A methionine, the very first residue of the albicidin resistance protein from Enterobacteriaceae, lies in a loop at the site considered here, alongside short strands and helices. This protein is the target, and the binder is a nanobody. All structures and binding outcomes below come from computation, not measurement.

Target sequence: MLIQVGELAKRAGLTVRTLHHYEQTGLLTPSARSEAGYRLYNLSAVQRLHMIKALAQAGLTLATIKDYLDRQTLSLPELLTQQIDMLNAQLRGCWQAARPTIGAARGAGERQ

Starting nanobody: QVQLQESGGGLVQAGGSLRLSCAASGRTDSIYQMGWFRKAPGKEREFVAAIFWNDGSTYYADSVKGRFAFSRDNAKNTVYLQMNSLKPEDTAVYYCVALVLPEGSTYFFSFEYYWGQGTQVTVSS

Folding the sequences together gives this model.
Amino acid sequence: MLIQVGELAKRAGLTVRTLHHYEQTGLLTPSARSEAGYRLYNLSAVQRLHMIKALAQAGLTLATIKDYLDRQTLSLPELLTQQIDMLNAQLRGCWQAARPTIGAARGAGERQ
Amino acid sequence: QVQLQESGGGLVQAGGSLRLSCAASGRTDSIYQMGWFRKAPGKEREFVAAIFWNDGSTYYADSVKGRFAFSRDNAKNTVYLQMNSLKPEDTAVYYCVALVLPEGSTYFFSFEYYWGQGTQVTVSS
Repeated sequence: MLIQVGELAKRAGLTVRTLHHYEQTGLLTPSARSEAGYRLYNLSAVQRLHMIKALAQAGLTLATIKDYLDRQTLSLPELLTQQIDMLNAQLRGCWQAARPTIGAARGAGERQ
Repeated sequence: QVQLQESGGGLVQAGGSLRLSCAASGRTDSIYQMGWFRKAPGKEREFVAAIFWNDGSTYYADSVKGRFAFSRDNAKNTVYLQMNSLKPEDTAVYYCVALVLPEGSTYFFSFEYYWGQGTQVTVSS
């Protein structure tokens, strides 16, 4: 299976420009090029994009996502815990009195 | 939902040529890509070539680049694999494959493969 960049962007709800950025940063690299030079993505690339989207929806930065996917030195629960800790520190600085009540980490961990 | 009928296989001497055909029928409006795979005895299935239904662009395995040409006849829902400069290592059963990307998936990306029955290509030295 090989999917053209335009179809992949459409189905992922992303722009082709975003997928070009992912290539430039090494987050998601095309699997091949067509005879005309168009970017092509295999099943492994599609699965990686699926994981990138899920982790981004959980609030992880693209740099953290890349590190996780490339090295796999942290488990998914550990990554989500680190994100919660960073978010709480940011909220203490800007939002101390408002006490957020949103359970975002629980939902994100179950979307895989 | 998609039925594939291959033809054009046979016996040919090394250096010769064959043209494989694959006719698609059924829900052909859902086809995203057509391709050829091959299976030789004692080997796993090997990708050969693909053609994208939307724009006719092609992609080839390195082992066949410059020797094989994949084309489509839009009027007949038929694709062709022109195989030139054939070598004994090209001997295999060749399978036509249709890749369908269904709409309305519960996951962001899903796909289905439909396979033809295969056609034998034998290249003698």

Numbering runs sequentially along each chain, without an antibody scheme. Edits are always in the binder, and each round is compared with the parent sequence, the best design so far. The starting nanobody has no reliable modelled placement on the target.

What does P102E do in CDR3?

Prediction: It comes out plainly ahead and becomes the parent sequence. A defined pose appears, with E102 just grazing target R11. Opposite charges may help, as may freeing the loop from proline, but so faint a contact explains little.

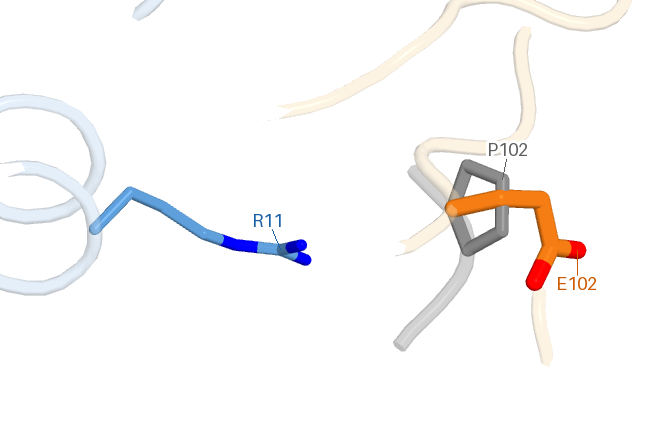
P102E near target R11, with the old side chain gray, the new one orange and target residues blue. Throughout, dashed lines are the polar contacts of just the one model drawn; some don't hold up in repeat predictions, and the text doesn't count them.

How do D55T in CDR2 and F111Y in CDR3 fare?

Prediction: The pair falls far behind, with no dependable pose. In the parent sequence, D55 hydrogen-bonds to target Q4, and F111 rests against target I3 and L43. Losing the carboxylate or adding a hydroxyl among greasy neighbors could each be responsible.

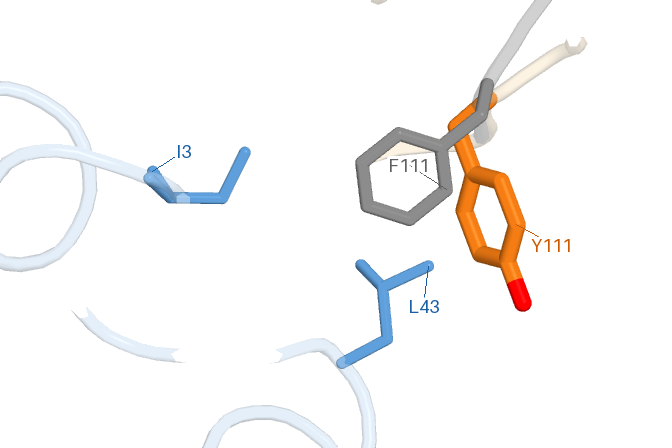
F111Y with target I3 and L43.

What about swapping ring types with F52Y and Y113F?

Prediction: The variant is far inferior by the score and cannot be placed reliably. F52 in CDR2 lies against target L2, Q4 and L40, while Y113 in CDR3 covers target M1. One gains a hydroxyl and the other loses one, and their effects cannot be separated.

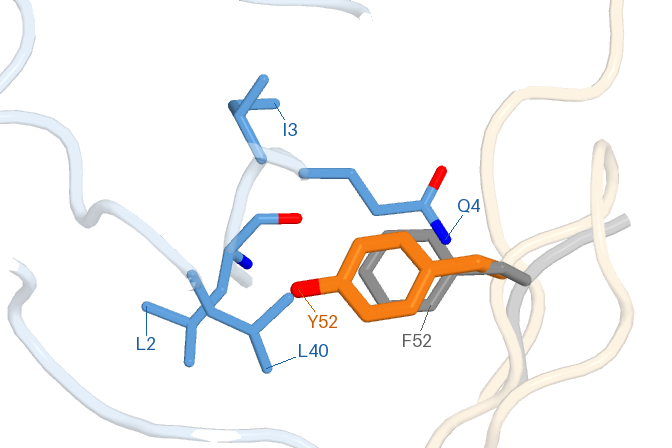
F52Y overlaid on the parent pose, with target L2, I3, Q4 and L40.

What follows from Y59F in CDR2?

Prediction: It comes out far behind, and the pose becomes uncertain. Y59 touches target L2 and L40 and hydrogen-bonds to the L2 backbone. Phenylalanine keeps the ring, which suggests that the hydroxyl helps anchor the binder.

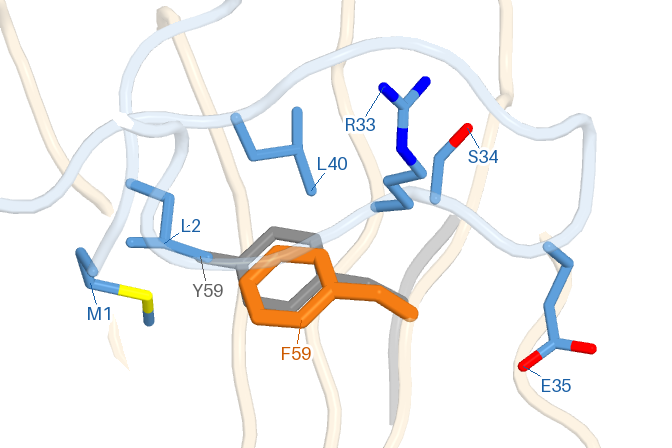
Y59F with target L2, L40 and their neighbors.

How does Y32R in CDR1 compare?

Prediction: By the score it is far inferior, with no settled pose. Y32 leans on target I3 and E7 and hydrogen-bonds to the backbone of target Q4. Arginine could in principle pair with E7, but apparently cannot replace the ring's fit.

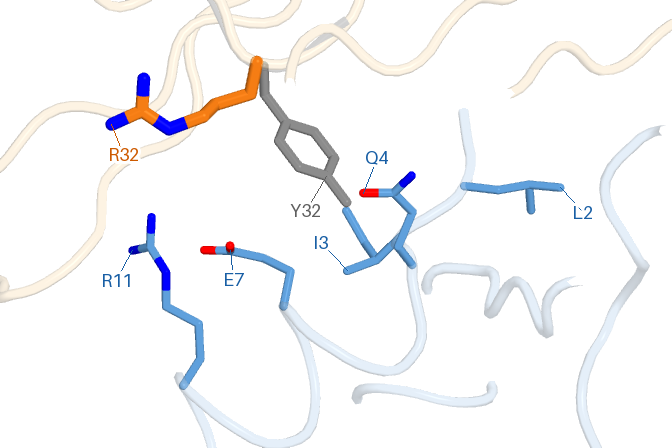
Y32R overlaid on the parent pose, with target I3, Q4, E7 and R11.

What happens with two aspartates, F52D and F109D?

Prediction: This design lands far behind and lacks a reliable pose. F109 in CDR3 nestles among target I3, L8, R11 and V46. Both edits put a small charged group where a ring meets largely nonpolar surface, probably a costly exchange even with R11 nearby.

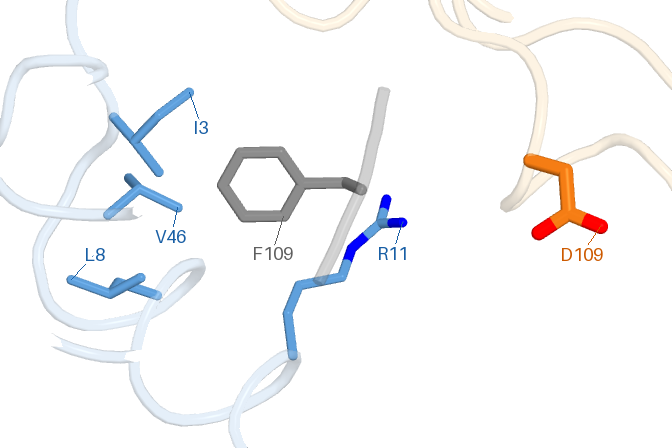
F109D overlaid on the parent pose, with target I3, L8, R11 and V46.

And Y32Q?

Prediction: It is far inferior by the score, with placement again uncertain. Glutamine, like arginine, can form hydrogen bonds but has no aromatic ring. Together they suggest that tyrosine's shape matters against target I3 and E7.

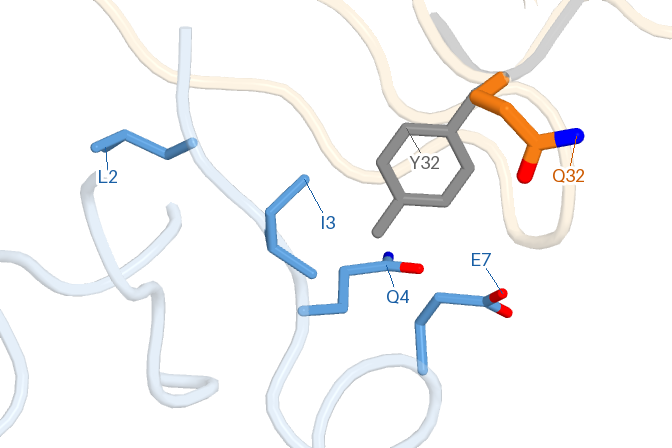
Y32Q overlaid on the parent pose, with target L2, I3, Q4 and E7.

Where do Y59L and L101Y leave the design?

Prediction: Far behind, without a trustworthy pose. Leucine, like phenylalanine, cannot make Y59's hydrogen bond to target L2. L101 in CDR3 sits against target I3 and E7, where tyrosine might be too bulky, though that edit is not tested alone.

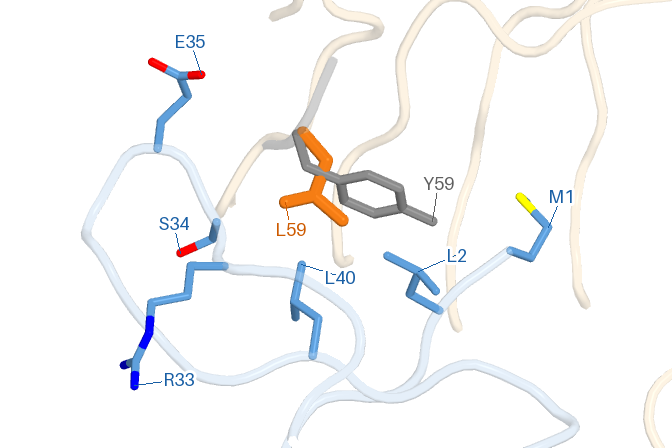
Y59L overlaid on the parent pose, with target L2, L40 and their neighbors.

What is the effect of F109S with Y113L?

Prediction: The score rates the pair far inferior, and no firm pose emerges. The edits remove one ring from the target patch around I3 and V46 and another from target M1. Lost nonpolar contact at either place could account for this.

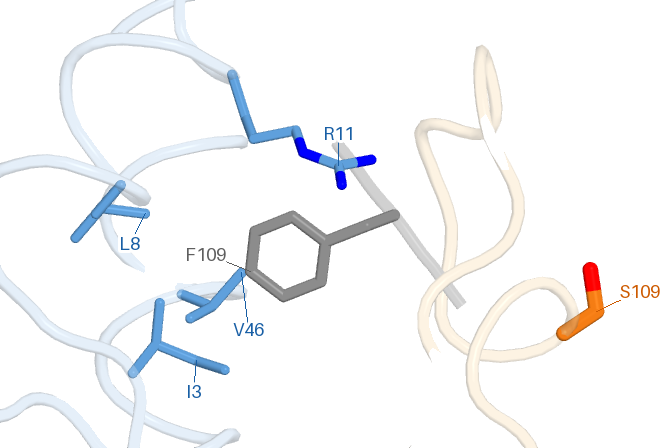
F109S overlaid on the parent pose, with target I3, L8, R11 and V46.

What does F108A change in CDR3?

Prediction: It comes out plainly behind, though a pose survives. F108 spans the target's helical residues R11, A12, V46, L49, H50 and K53, whereas alanine reaches only H50. Binder L101 gains a backbone hydrogen bond to target R11, but CDR2 loses its hold at several points. The ring probably steadies the wider interface.

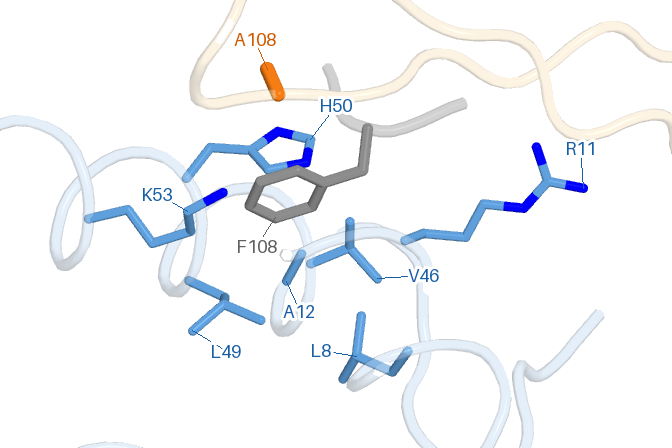
F108A with target R11, A12, V46, L49, H50 and K53.

How does Y32R behave alongside Y107I?

Prediction: The combination is far inferior by the score and has no dependable pose. Y107 in CDR3 touches target Q47 and H50, hydrogen-bonding to Q47. Since Y32R alone already unsettles the pose, little can be inferred about position 107.

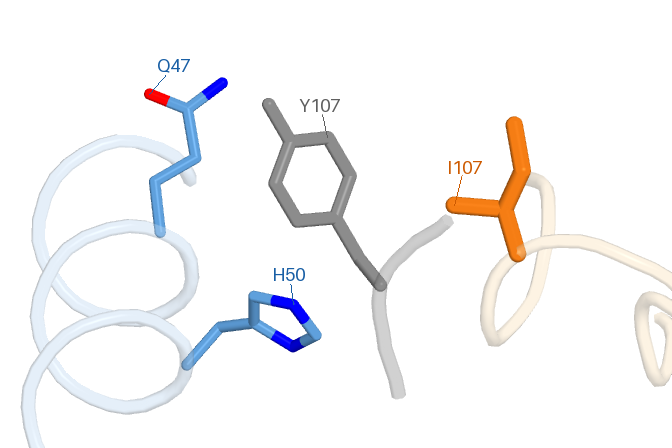
Y107I overlaid on the parent pose, with target Q47 and H50.

What comes of S57D in CDR2 with S110A in CDR3?

Prediction: The pair comes out far ahead and becomes the parent sequence. S57 hydrogen-bonds to target Q4, whereas D57 bonds to target S34 and the backbone of target A36, also resting against A36. A carboxylate suits such hydrogen-bond donors. Binder N54 loses its bond to Q4, and F52 leaves target L2. Position 110 has no lasting target contact before or after, so D57 is the likelier cause, though neither edit is isolated.

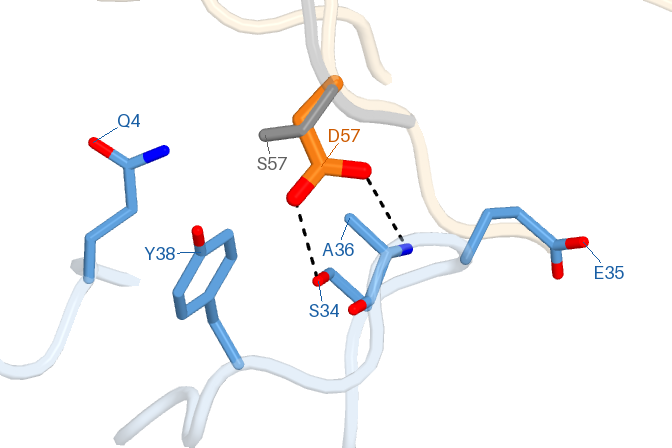
S57D with target Q4, S34, E35, A36 and Y38.

How does F52S fare?

Prediction: It falls far behind, with no reliable placement. F52 in this parent sequence covers target Q4 and L40, and serine is probably too small and polar to fill that space.

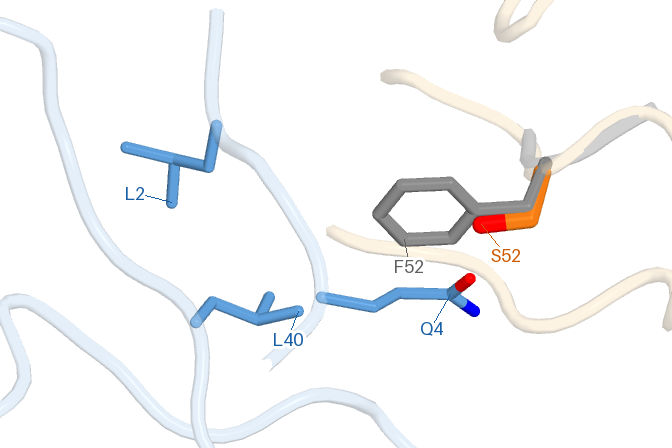
F52S overlaid on the parent pose, with target L2, Q4 and L40.

What if Y59F is paired with Y107L?

Prediction: The result is far inferior by the score, although it holds a pose. F59 still touches target L2 and L40 and adds target A32, but the backbone hydrogen bond is gone. L107 loses steady contact with the target. Binder Q33, F37 and V97 all leave target M1, and a new salt bridge from binder K65 to target E35 does not make up the difference. This fits the earlier Y59F result, though Y107L may contribute.

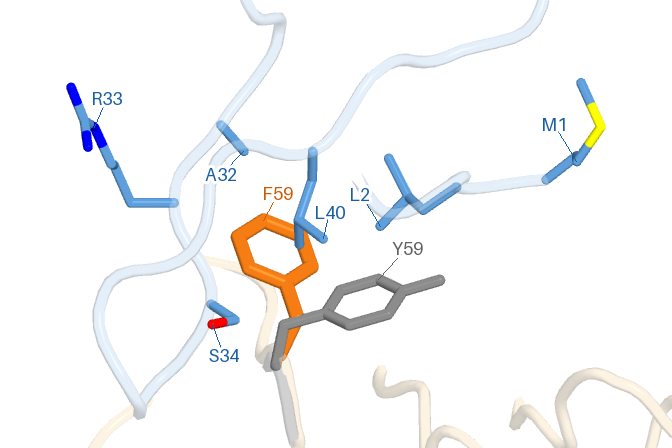
Y59F with target M1, L2, A32 and L40.

What do L99N and Y107S do in CDR3?

Prediction: They come out plainly ahead, giving a new parent sequence. L99 lies against target M1, which N99 only brushes. S107 trades tyrosine's contact with target Q47 and H50 for a light touch on V46 and H50. Elsewhere, binder Y32 gains contact with target Q4 and F111 with target L2, while F109 loses target L8. Smaller side chains may let the loops settle differently, but the contacts do not clearly explain the gain.

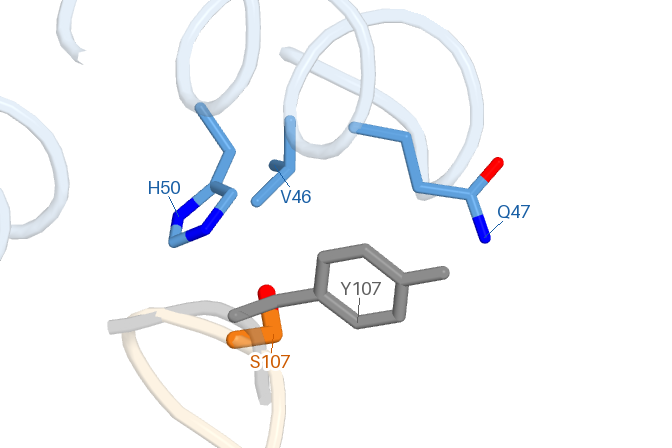
Y107S with target V46, Q47 and H50.

How do A50E and F52I in CDR2 compare?

Prediction: By the score they are far inferior, and the pose is uncertain. Binder A50 just reaches target M1, so glutamate may crowd a charge against that nonpolar side chain. Isoleucine stays greasy but lacks F52's flat face for target Q4 and L40. Either could be at fault.

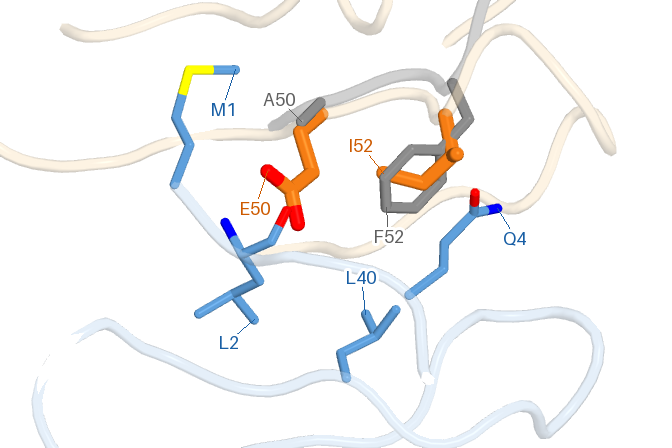
A50E and F52I overlaid on the parent pose, with target M1, L2, Q4 and L40.

The best design overall carries S57D, L99N, P102E, Y107S and S110A. It comes out far ahead of the start in the prediction, with a confidently modelled interface.

Final nanobody: QVQLQESGGGLVQAGGSLRLSCAASGRTDSIYQMGWFRKAPGKEREFVAAIFWNDGDTYYADSVKGRFAFSRDNAKNTVYLQMNSLKPEDTAVYYCVANVLEEGSTSFFAFEYYWGQGTQVTVSS

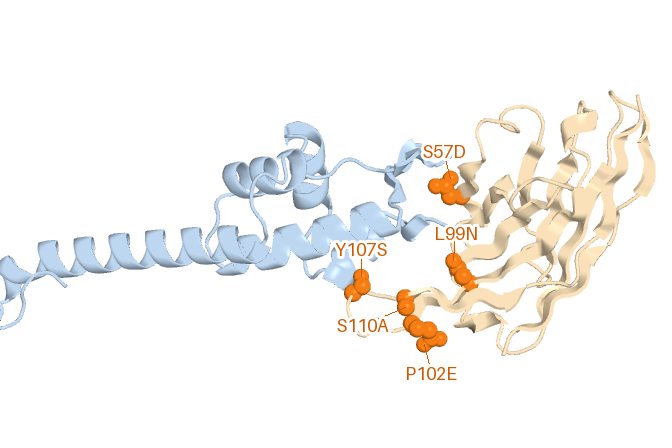
The final complex, with the target pale blue, the binder pale orange and side chains that differ from the start as orange spheres.

The predictions favor aromatic cover for this target's nonpolar patches. Binder F108 and F109 lie on the helices around target R11, F111 meets target L2 and I3, and F52 meets target Q4 and L40. Target M1 is surrounded by binder Q33, F37, V97 and Y113. Tyrosines at binder positions 32 and 59 combine ring contact with hydrogen bonds to the target backbone at Q4 and L2.

The favored polar partners are D55 for target Q4 and D57 for the target's S34 to A36 stretch. Glutamate is preferred to proline at binder position 102, while 99 and 107 accept smaller polar residues together. The predictions argue against shrinking or charging the central rings, removing the Y59 hydroxyl, or assuming that a similar side chain will serve as well.